The target is bacterial ribosomal RNA large subunit methyltransferase H.

Target sequence: MLRIKLIVVDRTRQPFLREGEAFYIQRIRRYAVMDWNEVRPAKIRKGRPEEEILGEEAENIVKRITPKDYTVAMERSARSRTSEEMALWLEGLQQKGVECVAFLIGGPLGLAKDVLAGAREGFSLSRLTLTHEMSRLVLLEQLYRAFTILRGEKYHK

Starting minibinder: HPSSGAPLNDEEYEEALAQLLAKSARILAAVKANASEDDLDEAVAEVFRDFKDDLDDIKRRAAQ

Predicted structure:
Amino acid sequence: MLRIKLIVVDRTRQPFLREGEAFYIQRIRRYAVMDWNEVRPAKIRKGRPEEEILGEEAENIVKRITPKDYTVAMERSARSRTSEEMALWLEGLQQKGVECVAFLIGGPLGLAKDVLAGAREGFSLSRLTLTHEMSRLVLLEQLYRAFTILRGEKYHK
Amino acid sequence: HPSSGAPLNDEEYEEALAQLLAKSARILAAVKANASEDDLDEAVAEVFRDFKDDLDDIKRRAAQ
């Protein structure tokens, strides 16, 4: 069974988004092993360089990655996929013997350049800015929808 | 429901996202208070599916 690791910066605070995360994680567990990893955010303060904030968060993210993880950095300028393309992509990874896919979602400032450069690929949920918390729910819904397509289930129409 | 398909500027986009979250949270609370135990799982699923569909519509309007 494929393992899906989500490495996210800070906990989700918005109650609706927290409930949506729990809902889709539970449903995805029919198809995959789900690992939810919340890493410590760096403090954002006036005058603190963004690169320093991103670097601190990158250290925390990298600690949760193992050498066998297929890393996917969430970045709005990266490739996007339709629901059908996402389903084929997941199936293709399993056929290649990928055991764990690790999705990396940054905090409010995004992901450090080193994290983006080190990932196996980038993936975009939207060209438009989404909050980091909304991105988590959108990704989980896309993953669930992709699995329902692979199983011929009626969630995707 | 808000008119779909109308273009959004950046401020309207952010306001639309905030309104969507507030609306969806109210609907979820109502579903949890009123749905029968037999219907609850499907009713909750519909809330999150509708949230995603509405989010996709907001994104399309902002991209115009």

Every structure and outcome here comes from prediction, with no affinity measured at the bench.

The first round tests F48M, which ranks lower than the starting design. In the binder's second helix, F48 lies against target F16, E19, G20, F23 and Y24. Methionine keeps four of these but misses Y24, and binder V47, R49 and K59 lose contacts too. A flexible chain probably fills this aromatic patch less well than a flat ring. The start remains the template, the best design so far and the basis for each new mutation.

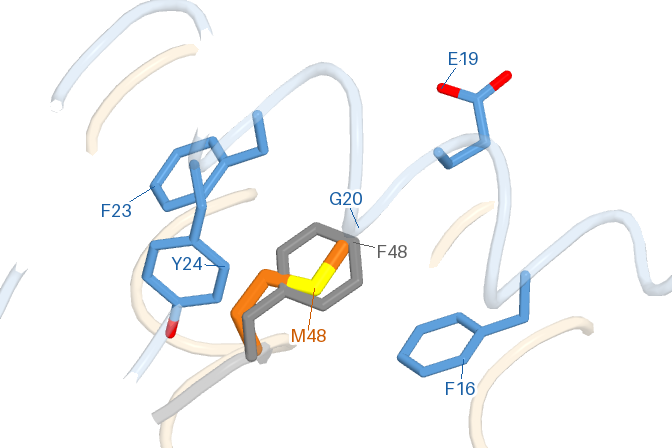
F48M beside target F16, E19, G20, F23 and Y24, with the old side chain gray, the new one orange and target residues blue. Dashes in these pictures mark polar contacts in a single prediction; only those that persist from model to model count as bonds in the text.

V47W, one position earlier, ranks far lower. The valine rests against target F16, while with tryptophan the binder can no longer be placed reliably. The large indole may simply not fit beside that ring.

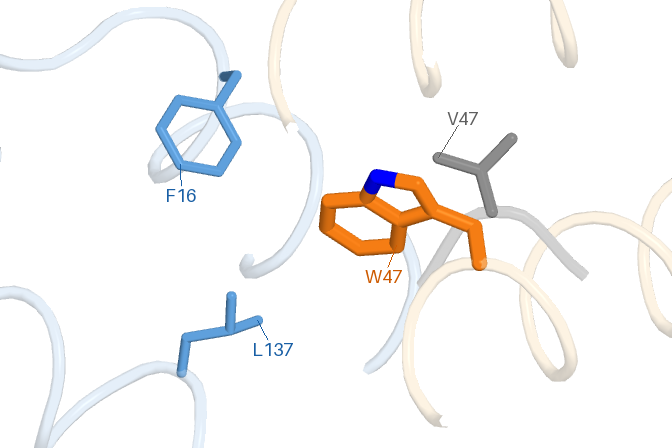
V47W with target F16 and L137.

In the first helix, L28V is computed to be unfavorable. Leucine reaches target F16 and E19, but the valine variant has no dependable binding mode to inspect. Valine is shorter and less comfortable in a helix, and either could contribute.

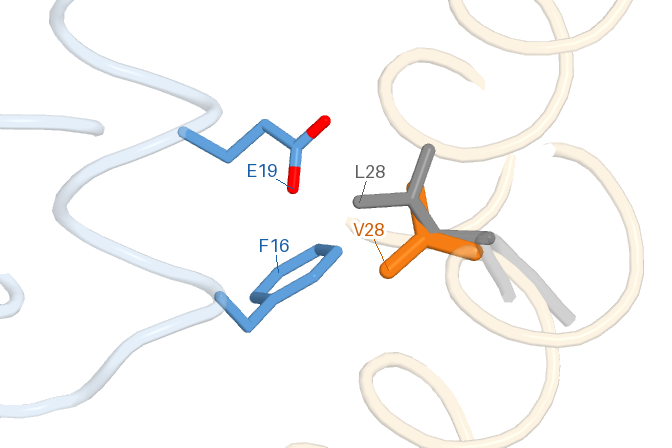
L28V near target F16 and E19.

D41R is predicted to bind more weakly. The aspartate, in the second helix, forms a salt bridge with target R27. Arginine replaces that pairing with two positive charges close together, so repulsion is the likely cost.

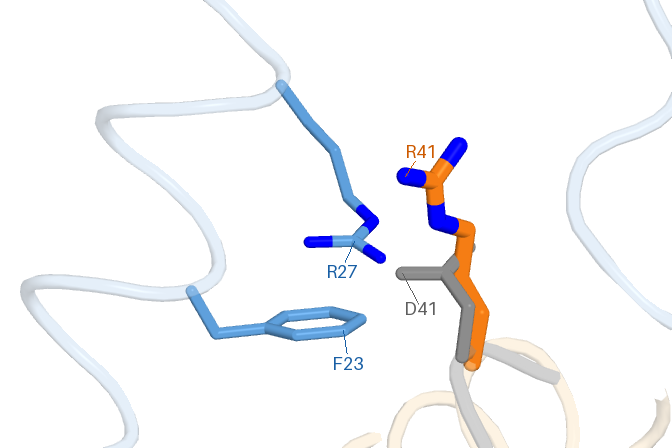
D41R alongside target F23 and R27.

Back at binder position 48, F48A ranks far below the template. No reliable complex is predicted. A lone methyl group cannot span the target surface from F16 to Y24, and presumably leaves a gap where the ring sat.

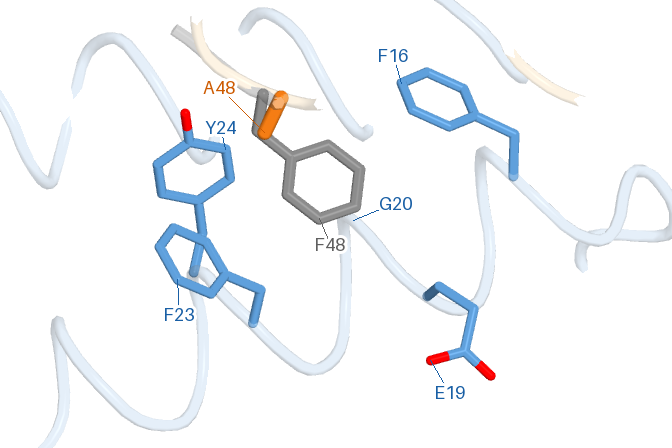
F48A facing target F16, E19, G20, F23 and Y24.

F48T is also computed to be strongly unfavorable, again with an uncertain placement. Threonine is small, branched and partly polar, a poor substitute for phenylalanine against target F16, F23 and Y24. With methionine costing less than alanine or threonine, the position seems to need hydrophobic bulk, best supplied by the ring.

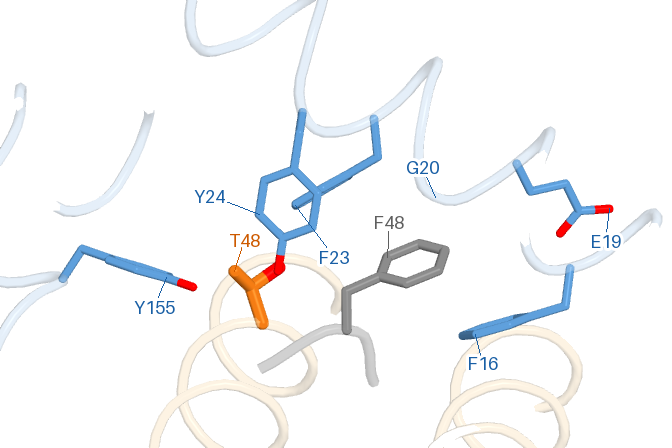
F48T with target F16, E19, G20, F23, Y24 and Y155.

E46Q ranks higher and becomes the new template. Neither glutamate nor glutamine at this second-helix position makes a consistent contact with the target. Binder L55 does pick up target L130, but the contacts don't show why removing this negative charge helps.

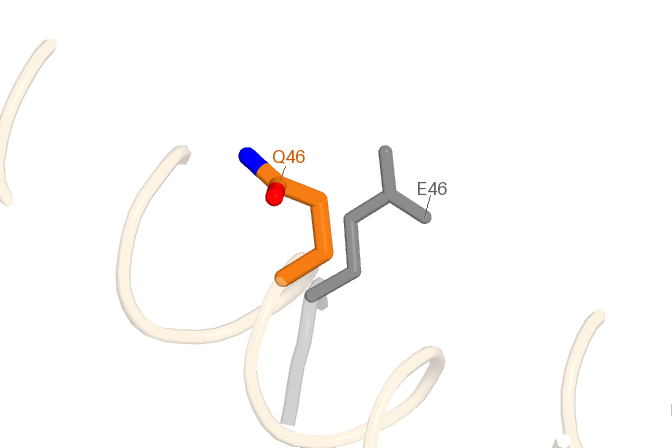
E46Q, with no target residue near enough to draw.

On the E46Q template, Y13R is predicted to bind much more weakly. This first-helix tyrosine leans on target L128 and hydrogen bonds to the backbone of T129, whereas arginine only grazes T129. Binder L21, F51 and K59 gain contacts, but these apparently cannot replace a residue that grips the target loop with both a ring and a hydrogen bond.

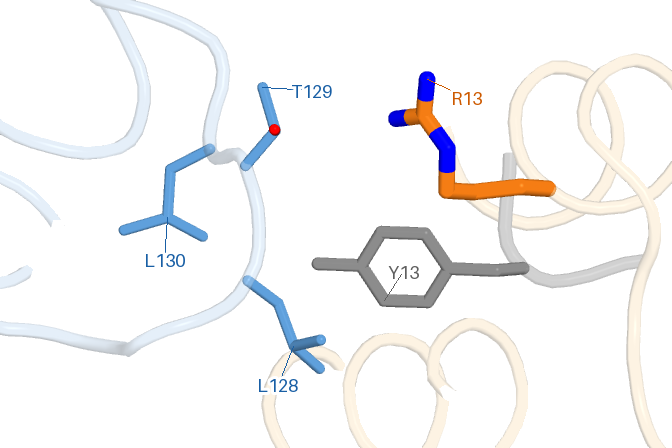
Y13R at target L128, T129 and L130.

With F51L, the design drops far down the ranking. F51 extends from the second helix to target F16 and L137, and the leucine variant has no well-defined docking. Since leucine is also hydrophobic, the ring's reach or flat shape is probably what matters.

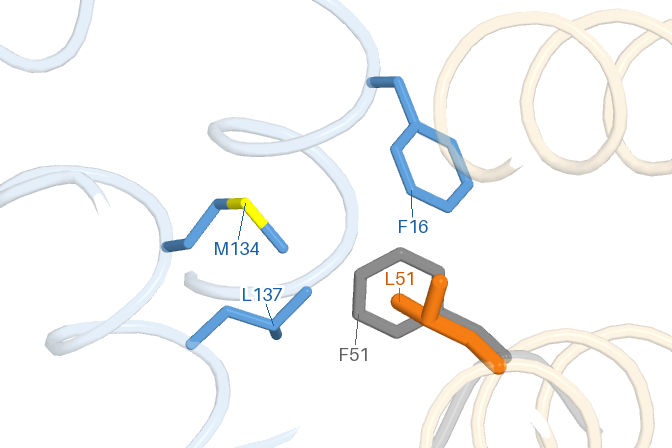
F51L among target F16, M134 and L137.

K32W is computed to be highly unfavorable. The lysine, in the first helix, forms a salt bridge with target E19. Tryptophan offers bulk and no charge to that acidic partner, which may be why the prediction no longer settles on a complex.

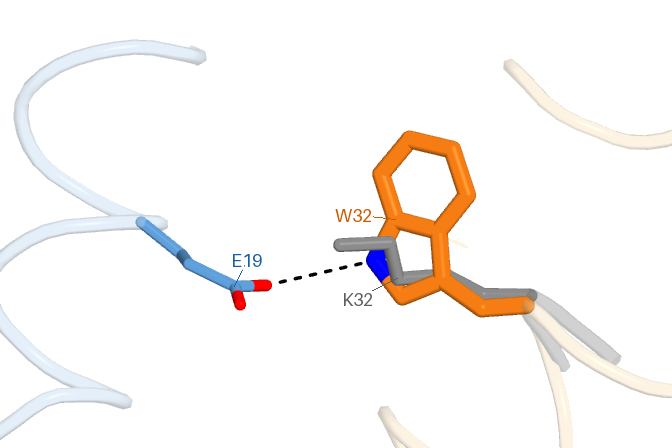
K32W next to target E19.

Near the binder's C-terminus, A62V ranks about level with the template and is not kept. Alanine just brushes target L128 and valine makes fuller contact with it, but that extra packing brings no clear benefit.

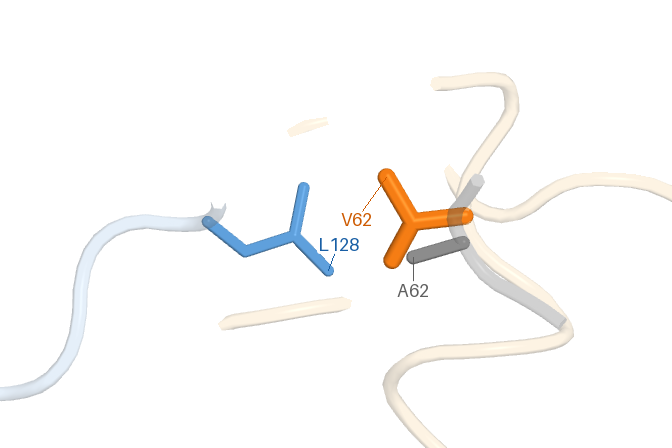
A62V beside target L128.

L55K ranks much lower. From the second helix, leucine nestles against target L130 and M134, while the lysine variant cannot be positioned with any certainty. Burying a charge between those nonpolar side chains would be costly, which is a plausible explanation.

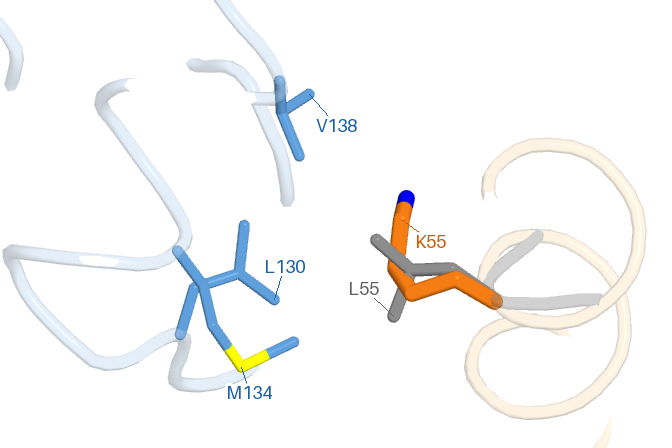
L55K laid onto the earlier design's pose, with target L130, M134 and V138.

The charge reversal R49D is predicted to weaken binding. Arginine, in the second helix, lies along target Y155, but aspartate finds no lasting partner and the binder shifts. Some contacts appear, including a salt bridge from binder D56 to target R145. Others go: binder Y13 loses its hydrogen bond to T129, D41 its salt bridge to R27, and V44 its contact with F23. Arginine may help hold the original alignment.

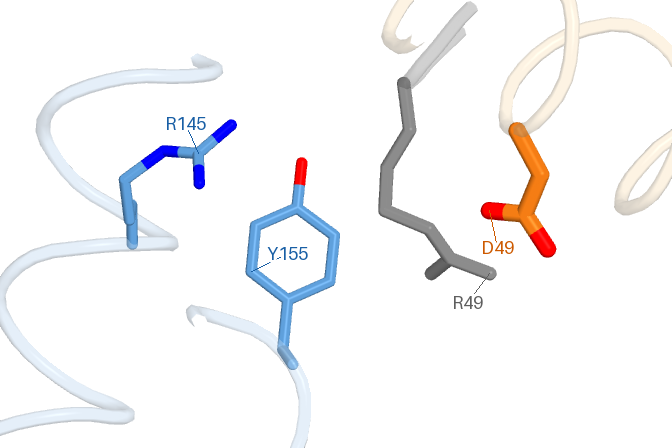
R49D near target R145 and Y155.

R49Y ranks lower as well. Tyrosine keeps the contact with target Y155 and adds F23, so a lack of packing doesn't explain the result. Both replacements remove a long, positively charged side chain, suggesting that something particular to arginine suits this spot.

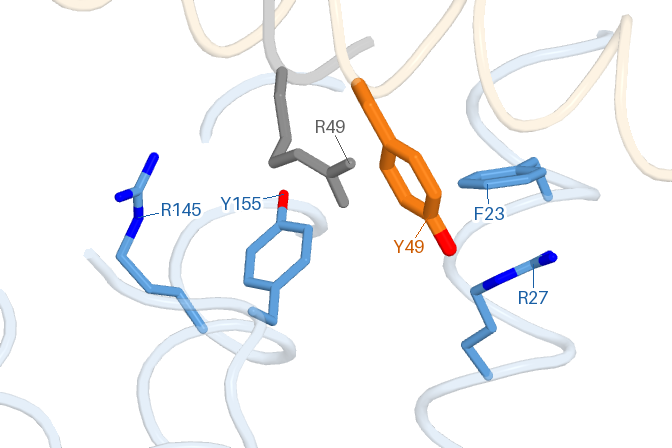
R49Y with target F23, R27, R145 and Y155.

L21F leaves the ranking essentially unchanged, and the template stays. In the first helix, leucine touches target L17, while phenylalanine also reaches Q14, F16 and M134. However, binder A25 loses target F16 and binder L55 loses target L130, so the gains and losses may cancel.

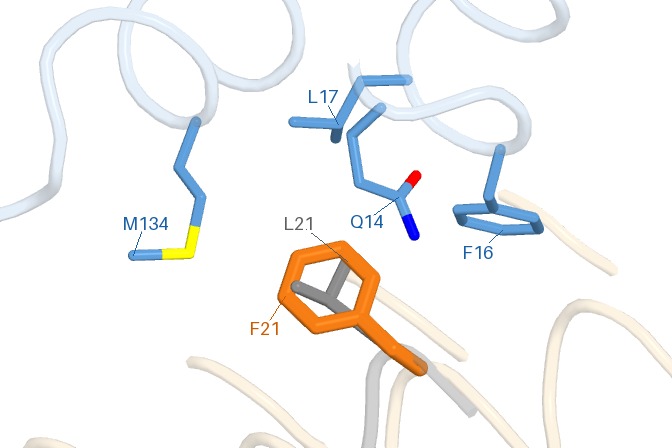
L21F among target Q14, F16, L17 and M134.

A45M is predicted to bind more tightly. Alanine at this second-helix position meets only target F23, and methionine extends from there to Y144 and Y155. Its long, flexible side chain appears to fill space among aromatic rings that alanine left open. The template is now A45M/E46Q.

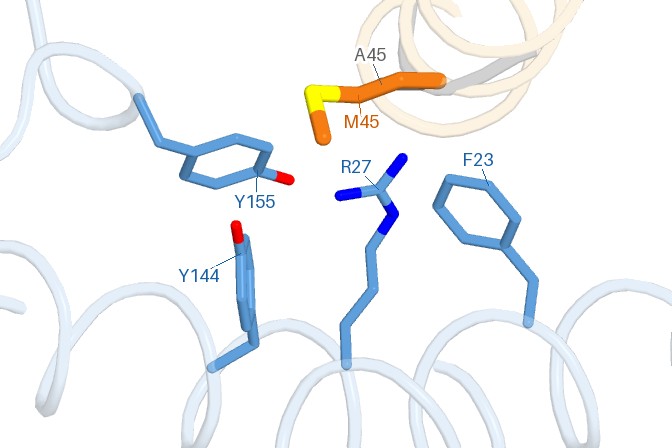
A45M with target F23, R27, Y144 and Y155.

K52F is computed to be favorable and joins the template. The lysine, also in the second helix, contacts target V138 and forms a salt bridge with E141. Phenylalanine gives up the bridge, still touches both residues, and adds Y24 and L137. Binder V47, F51 and L55 each lose a contact, yet covering this largely nonpolar patch seems to be worth more than those contacts and the ion pair.

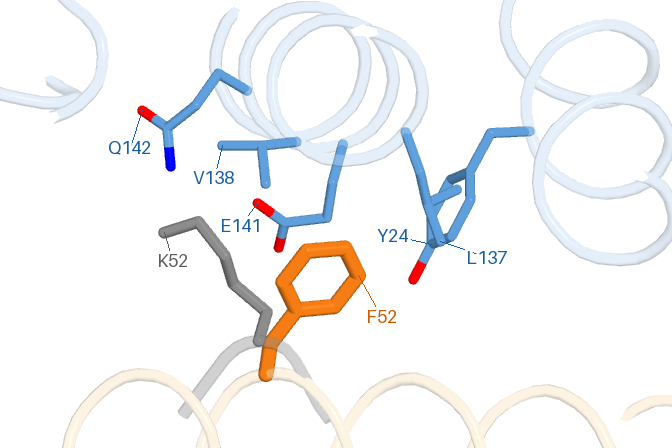
K52F facing target Y24, L137, V138, E141 and Q142.

A62G makes no appreciable difference to the ranking and is not carried forward. In this template alanine sits against target L128. Glycine hardly reaches it, and binder K59 loses its contact with that leucine too. Together with the valine result, this suggests that little depends on packing at position 62.

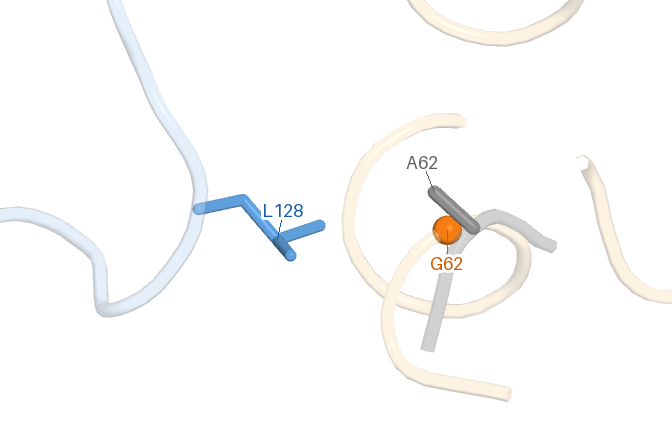
A62G near target L128.

The best design overall is A45M/E46Q/K52F, which ranks far higher than the start and has a confidently predicted interface.

Final sequence: HPSSGAPLNDEEYEEALAQLLAKSARILAAVKANASEDDLDEAVMQVFRDFFDDLDDIKRRAAQ

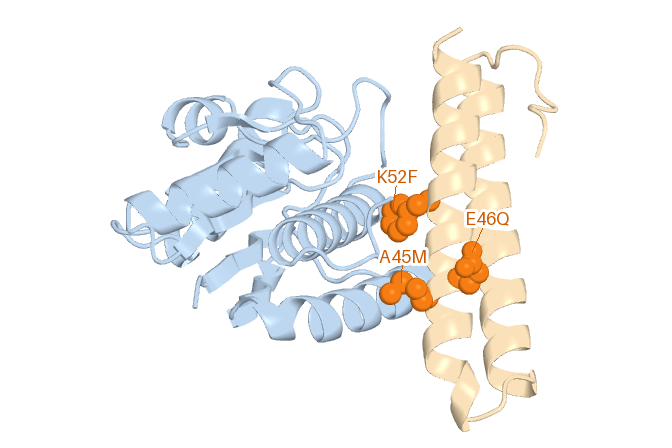
The final complex, with the target pale blue, the binder pale orange and the side chains that differ from the start as orange spheres.

For this target, the predictions favor a hydrophobic, aromatic-rich face on the binder's second helix. Keep phenylalanine at 48 for the patch around target F16, F23 and Y24, phenylalanine at 51 against target F16, and leucine at 55 against target M134. The same face benefits from methionine at 45, reaching target F23 and Y155, and phenylalanine at 52, covering target Y24, L137, V138 and E141. On the first helix, tyrosine at 13 holds the target loop at L128 and T129, and leucine at 28 reaches target F16 and E19.

Around that core, the predictions prefer lysine at binder position 32 opposite target E19, and arginine at 49, which in the final model both lies against target Y155 and hydrogen bonds to its backbone. Aspartate is preferred to arginine at 41, near target R27, although its salt bridge is not among the final contacts. Glutamine is preferred to glutamate at 46 for reasons the contacts leave open. Binder positions 21 and 62 tolerate the substitutions tried.

The changes computed to hurt are shrinking binder residues 28, 48 or 51, putting tryptophan at 32 or 47, replacing Y13 or L55 with a positively charged residue, swapping R49 for aspartate or tyrosine, and facing target R27 with another arginine. Extra contacts alone are no guarantee of a higher rank: added bulk is favored at 45 and 52, where it appears to fill open, mostly nonpolar space on the target.